User: The target is a bacterial DUSAM domain-containing protein: MNPPDWSPLLDLARHVLREDAPLTLSDDVRALLLQTAAEVAVSDAASALQTDAGALALLRECARRITDGSNRLTDALHRMWKLQRQGDWDGARQEMRDVLAVEVVPFYRDLATEQLDGMNEDP
The starting binder is a nanobody: EVQLVESGGGLVQPGGSLRLSCAASGFFFFLYLMSWVRQAPGKGLEWIGVIGPYGDAEYNPSLKSLVTISRDNSKNTLYLQMNSLRAEDTATYYCARVTPGAGDIGVDGLDIWGQGTTVTVSS

Predicted starting complex, target first:
Amino acid sequence: MNPPDWSPLLDLARHVLREDAPLTLSDDVRALLLQTAAEVAVSDAASALQTDAGALALLRECARRITDGSNRLTDALHRMWKLQRQGDWDGARQEMRDVLAVEVVPFYRDLATEQLDGMNEDP
Amino acid sequence: EVQLVESGGGLVQPGGSLRLSCAASGFFFFLYLMSWVRQAPGKGLEWIGVIGPYGDAEYNPSLKSLVTISRDNSKNTLYLQMNSLRAEDTATYYCARVTPGAGDIGVDGLDIWGQGTTVTVSS
Repeated sequence: MNPPDWSPLLDLARHVLREDAPLTLSDDVRALLLQTAAEVAVSDAASALQTDAGALALLRECARRITDGSNRLTDALHRMWKLQRQGDWDGARQEMRDVLAVEVVPFYRDLATEQLDGMNEDP
Repeated sequence: EVQLVESGGGLVQPGGSLRLSCAASGFFFFLYLMSWVRQAPGKGLEWIGVIGPYGDAEYNPSLKSLVTISRDNSKNTLYLQMNSLRAEDTATYYCARVTPGAGDIGVDGLDIWGQGTTVTVSS
């Protein structure tokens, strides 16, 4: 499974949202926002880009989904590994199911599913 | 492309110390358990240990006093610190990624391997 490269989106979000740089909608930035929005399952990206406020909201939501999903999955993987070491394979599988219950980003969903599939048999 | 590239091997005197590095690319390093393995000349693979996303590590009990595994997720880099080296620690050292869902099951739970870096301990 190949991760998306979200560094350009996150760098843009840092410059615009944290460092107060203007969001300039060049062709490259529009393409980046549309591509990232598709990767994080935002369905109204083209409409959002019709206005400066919509573009800013889109940038914020893409960055939020990337960051929140990363934190959620990492915490769940940490708990899953501890449960595996304790012999609680049902609890370990439940950690990945709980991620899948709330996660919308396909890459994070795919990784949680891959972890769960790897636990189809107790050791 | 998923890659693991080890470095830092070389010649060291008995009683010496050495730190190996493993540069990861092509996957979301932060989200994987990572492992070190070694193979002495003419011997089988020997699992050294595994490290989780938050830096918690587990070790082969026979090597625990010799080694420390760490990671720097901001640099996508895995480390192996070795101290008080002996001639029997002469080996090729590999970094490897843990198969999703496998947990801490040793060498059989590793899906992606580096090419290795050679450590020679000799007076």
How does it sit?

Expert: It lies mostly against helices. Numbered sequentially rather than by antibody convention, the binder's CDR1 sets Leu31 among target Leu73, Thr74, Leu77 and Leu111. In CDR2, Tyr54 hydrogen-bonds to target Asp75, and Glu58 forms a salt bridge with target Arg85. CDR3 reaches target Gln84, Glu114 and Gln115. All structures and outcomes here are computed, not measured.

User: Tell me plainly whether F28L with P100L helps or harms binding.

Expert: Phe28 in CDR1 touches target Pro3 and Phe107, while Pro100 in CDR3 rests on target Glu114 and Gln115. The pair is predicted to harm binding. The candidate has no reliable placement, so neither swap can be singled out, though losing proline may loosen CDR3.

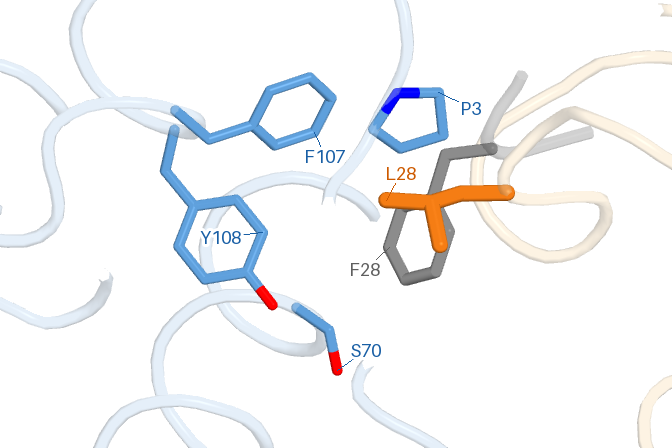
F28L is shown with the old side chain gray, the new one orange, and target Pro3, Ser70, Phe107 and Tyr108 blue. These views use one predicted model apiece and draw its polar contacts as dashes; some don't hold up in repeat predictions, and the text doesn't count them.

User: What happens to binding with D56M?

Expert: Asp56 in CDR2 only grazes target His78, Trp81 and Lys82. Predicted binding goes down, and the pose becomes uncertain. An acid may suit this basic neighbourhood better than methionine does.

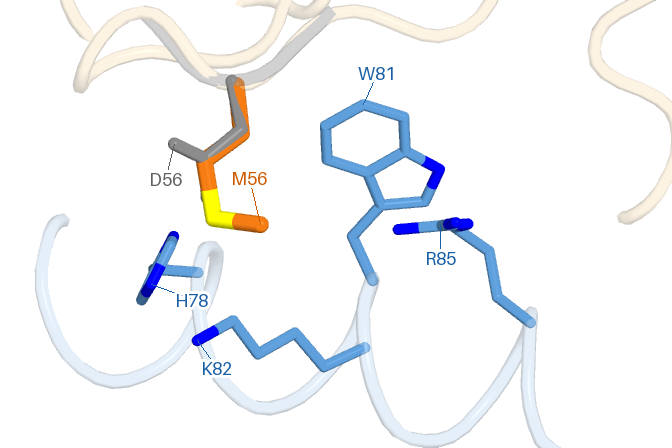
D56M is overlaid on the earlier pose, beside target His78, Trp81, Lys82 and Arg85.

User: Gain, loss or no change from F28L with D104E?

Expert: Phe28 meets target Pro3 and Phe107, and Asp104 in CDR3 brushes target Trp81. A predicted loss. There is no dependable pose to explain it, and F28L again has a partner that could be responsible.

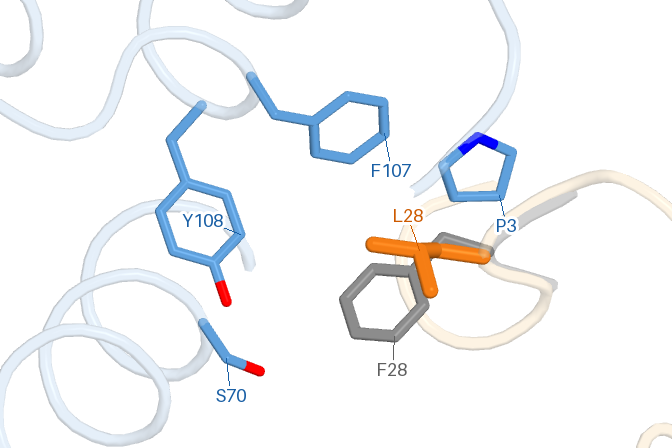
F28L is shown with target Pro3, Ser70, Phe107 and Tyr108.

User: Is Y32I with G101Q bad news for binding?

Expert: Tyr32 in CDR1 leans on target Leu111, and the backbone of Gly101 in CDR3 hydrogen-bonds to target Gln84 and Gln115. Yes, the prediction is bad news. The placement is unclear, but glutamine might crowd that close backbone approach, or isoleucine might replace the ring poorly.

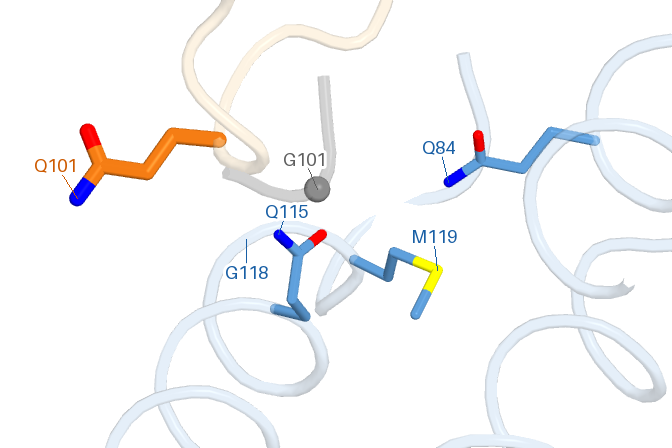
G101Q is overlaid on the earlier pose, among target Gln84, Gln115, Gly118 and Met119.

User: In which direction does Y32F alone push binding?

Expert: This removes only the hydroxyl from the ring touching target Leu111. Modelled binding moves downward, with no settled pose. The hydroxyl seems to matter, although the starting contacts don't show why.

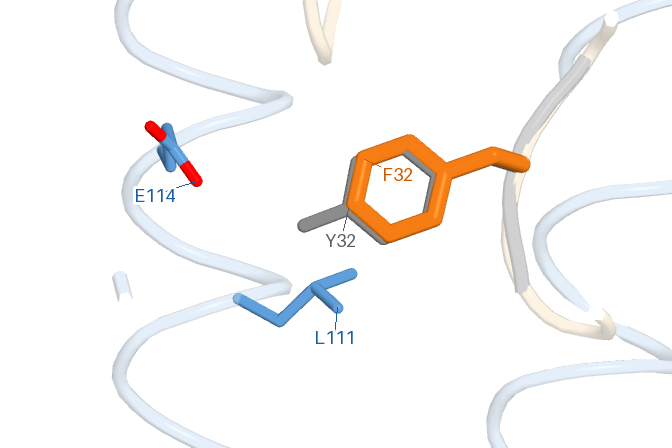
Y32F is overlaid on the earlier pose, near target Leu111 and Glu114.

User: Does P53Y help or harm?

Expert: Pro53 in CDR2 sits against target Thr74. The swap helps predicted binding greatly, and this candidate replaces the start as the working design. Tyr53 meets target Leu77 and His78, probably covering more of the helix with its broad ring. Binder Asp104 gains a hydrogen bond to target Trp81, while binder Val50 and Tyr54 lose packing against target Trp81 and Asp75, respectively.

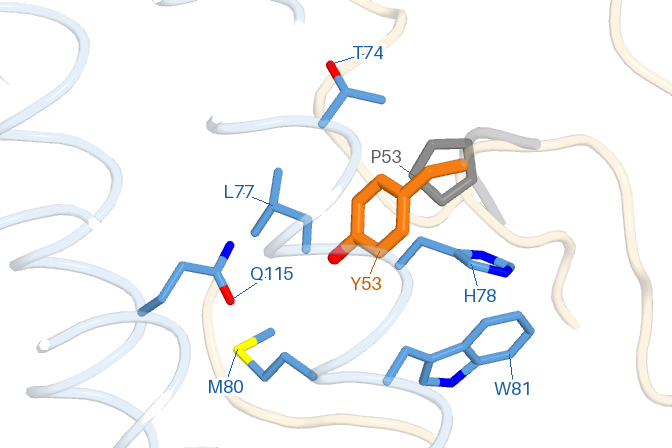
P53Y is shown with target Thr74, Leu77, His78 and Trp81.

User: What happens on adding Y32F and E58R?

Expert: Tyr32 touches target Leu111, and Glu58 lies against target Trp81 while pairing with target Arg85. Binding is expected to fall sharply, and no trustworthy pose emerges. Arginine facing arginine would plausibly repel, but Y32F is already unfavorable alone, so both may contribute.

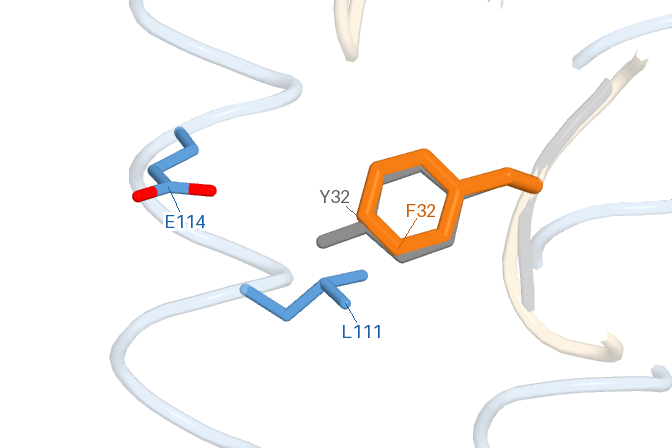
Y32F is superimposed on the earlier pose, with target Leu111 and Glu114.

User: Gain, loss or no change from L31F with D104G?

Expert: Leu31 occupies the target's leucine-rich patch, and Asp104 contacts target Trp81 and Arg85. A predicted gain, so both swaps join the working design. Phe31 keeps the target leucines and trades target Thr74 for Ser70 and Tyr108. Gly104 makes no steady contact, but target Trp81 now hydrogen-bonds to the binder's Gly103 backbone and regains binder Val50. Binder Tyr53 leaves target His78. Fuller hydrophobic packing, a more flexible CDR3, or both could explain the gain.

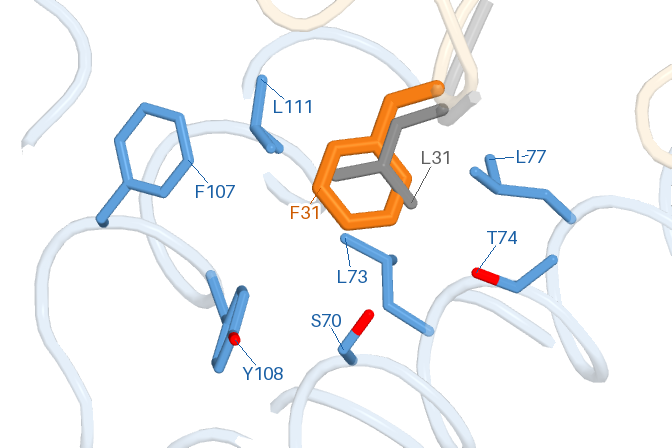
L31F is shown among target Ser70, Leu73, Leu77, Tyr108 and Leu111.

User: Is E58D bad news?

Expert: Glu58 lies along target Trp81 and Arg85, forming a salt bridge with the latter. The prediction is neither good nor bad, and the working design keeps glutamate. The shorter Asp58 loses the packing but retains the bridge, suggesting that charge matters more than length.

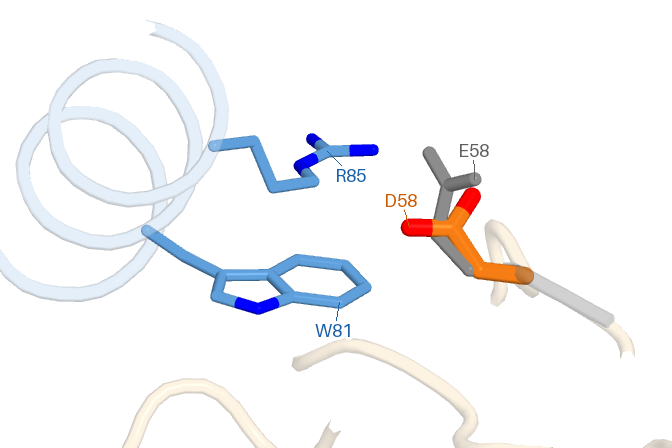
E58D is shown beside target Trp81 and Arg85.

User: Which way does Y53P with P100F push binding?

Expert: Tyr53 now rests on target Leu77 and Trp81, and Pro100 on target Glu114 and Gln115. Steeply downward, in the prediction, with no reliable placement. Undoing the favorable tyrosine swap probably costs much, and the share due to Phe100 cannot be separated.

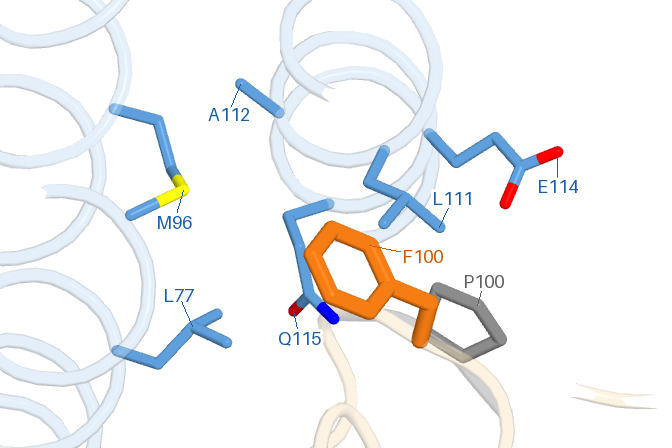
P100F is overlaid on the earlier pose, near target Leu111, Glu114 and Gln115.

User: Plainly, does L33I with G52M help or harm?

Expert: Leu33 in CDR1 presses against target Trp81, which Gly52 in CDR2 scarcely reaches. The pair harms predicted binding severely. Met52 now contacts that tryptophan, but binder Ile33 and Val50 lose it, and binder Tyr54 leaves target Thr74. Added bulk or altered branching may disturb the fit, despite new CDR1 contacts elsewhere.

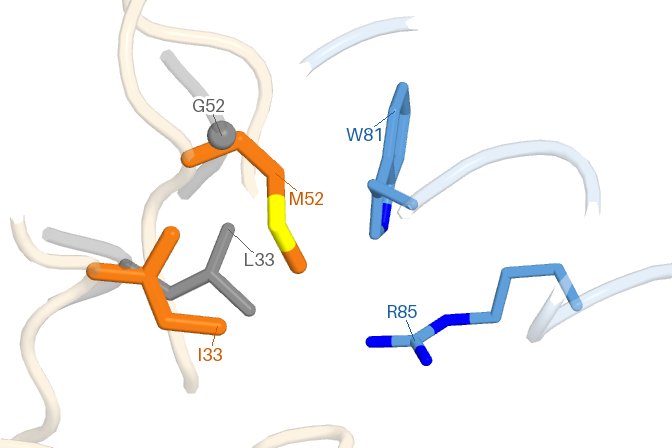
G52M and L33I are shown with target Trp81 and Arg85.

User: What happens with Y53W and Y54N?

Expert: Tyr53 touches target Leu77 and Trp81, while Tyr54 covers target Thr74, Asp75 and His78. Computed binding drops a long way. Trp53 keeps its neighbours and adds target His78, but Asn54 only skims that histidine, and the hydrogen bond to target Asp75 is gone. Binder Asp56 also loses a salt bridge it has by now with target Arg85. Losing Tyr54 is a plausible cause, though it isn't isolated.

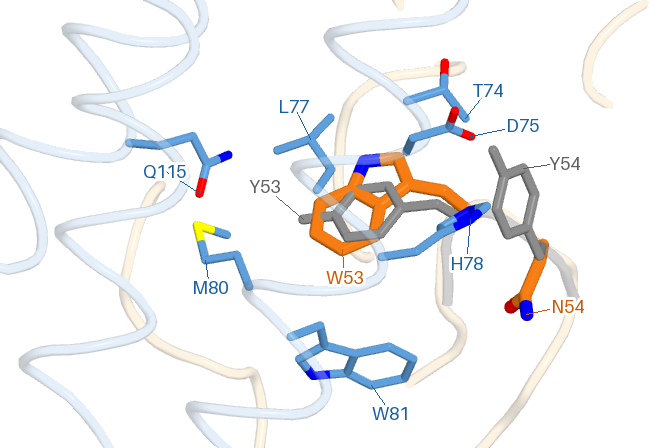
Y53W and Y54N are shown with target Thr74, Asp75, Leu77, His78 and Trp81.

User: Gain, loss or no change from F31W with E58I?

Expert: Phe31 fills the target's leucine patch, and Glu58 pairs with target Arg85. A predicted loss. Trp31 adds target Phe107 and a hydrogen bond to target Thr74, and Ile58 still touches target Trp81 and Arg85. However, the salt bridges from binder positions 56 and 58 disappear, which may outweigh the added contacts.

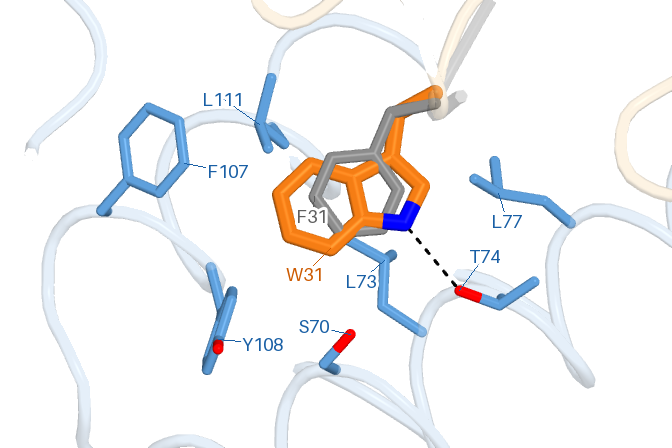
F31W is shown among target Leu73, Thr74, Leu77, Phe107 and Tyr108.

User: Is F28A with G103Y bad news?

Expert: Phe28 touches target Pro3, Pro4 and Phe107, and Gly103 in CDR3 bonds through its backbone to target Trp81. No, the prediction is good news, and both swaps enter the working design. Tyr103 keeps that bond and spreads over target Gln84, Arg85 and Trp89. Ala28 retains only target Phe107, while binder Tyr32 gains packing against target Leu111 and Glu114 and a hydrogen bond to the latter. The added ring may drive the gain, but alanine could also let CDR1 settle.

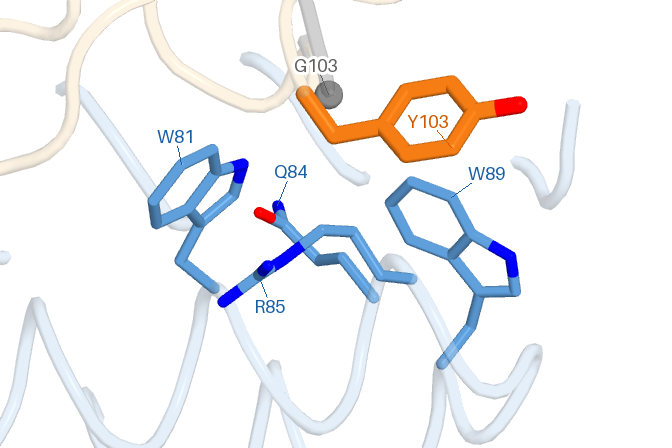
G103Y is shown with target Trp81, Gln84, Arg85 and Trp89.

User: In which direction does F27G with L33F push binding?

Expert: Phe27 in CDR1 lightly brushes target Met1 and Pro3, and Leu33 rests on target Trp81. Predicted binding moves far downward. Gly27 stays marginal, and Phe33 reaches target Leu77 as well as Trp81. Binder Tyr53 loses that tryptophan, and binder Tyr32 loses target Leu111. The larger ring may displace its neighbours, or glycine may slacken CDR1.

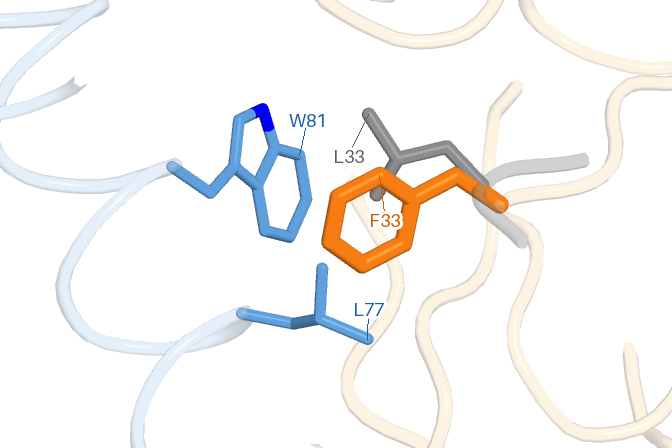
L33F is shown beside target Leu77 and Trp81.

User: Which candidate ranks best overall?

Expert: The working design carrying F28A, L31F, P53Y, G103Y and D104G has a confidently modelled interface and is predicted to bind far better than the start: EVQLVESGGGLVQPGGSLRLSCAASGFAFFFYLMSWVRQAPGKGLEWIGVIGYYGDAEYNPSLKSLVTISRDNSKNTLYLQMNSLRAEDTATYYCARVTPGAYGIGVDGLDIWGQGTTVTVSS

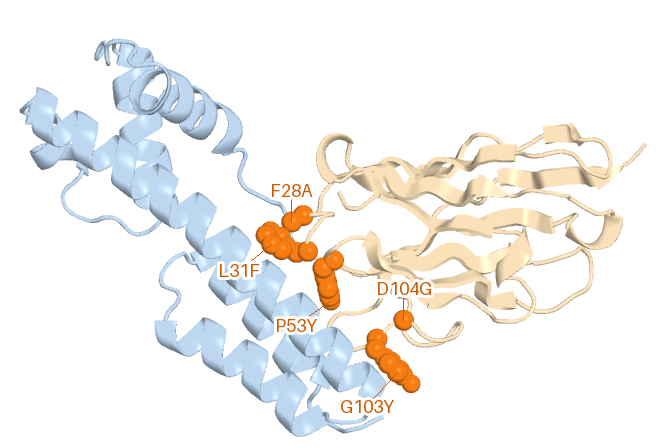
The final complex shows the target in pale blue and the binder in pale orange, with side chains that differ from the start as orange spheres.

User: What does this target want from a binder?

Expert: The predictions favor aromatic rings along its helices. The clearest case is binder Tyr53 against target Leu77 and Trp81. Binder Phe31 in the leucine patch and Tyr103 near target Trp89 are also favored, though each arrives with another swap.

Polar contacts surround this packing. The predictions favor an acid at binder position 58 for target Arg85, tyrosines at binder positions 32 and 54 for target Glu114 and Asp75, and keeping binder Asp56, Pro100 and Gly101. Small residues suffice at binder positions 28 and 104.

They argue against removing the binder's Tyr32 hydroxyl or putting methionine at its position 56. On the evidence of paired swaps, they also discourage losing the acid at binder position 58, shrinking Tyr54, or reshaping Leu33 and Gly52 beside target Trp81, where new contacts come at the expense of existing ones.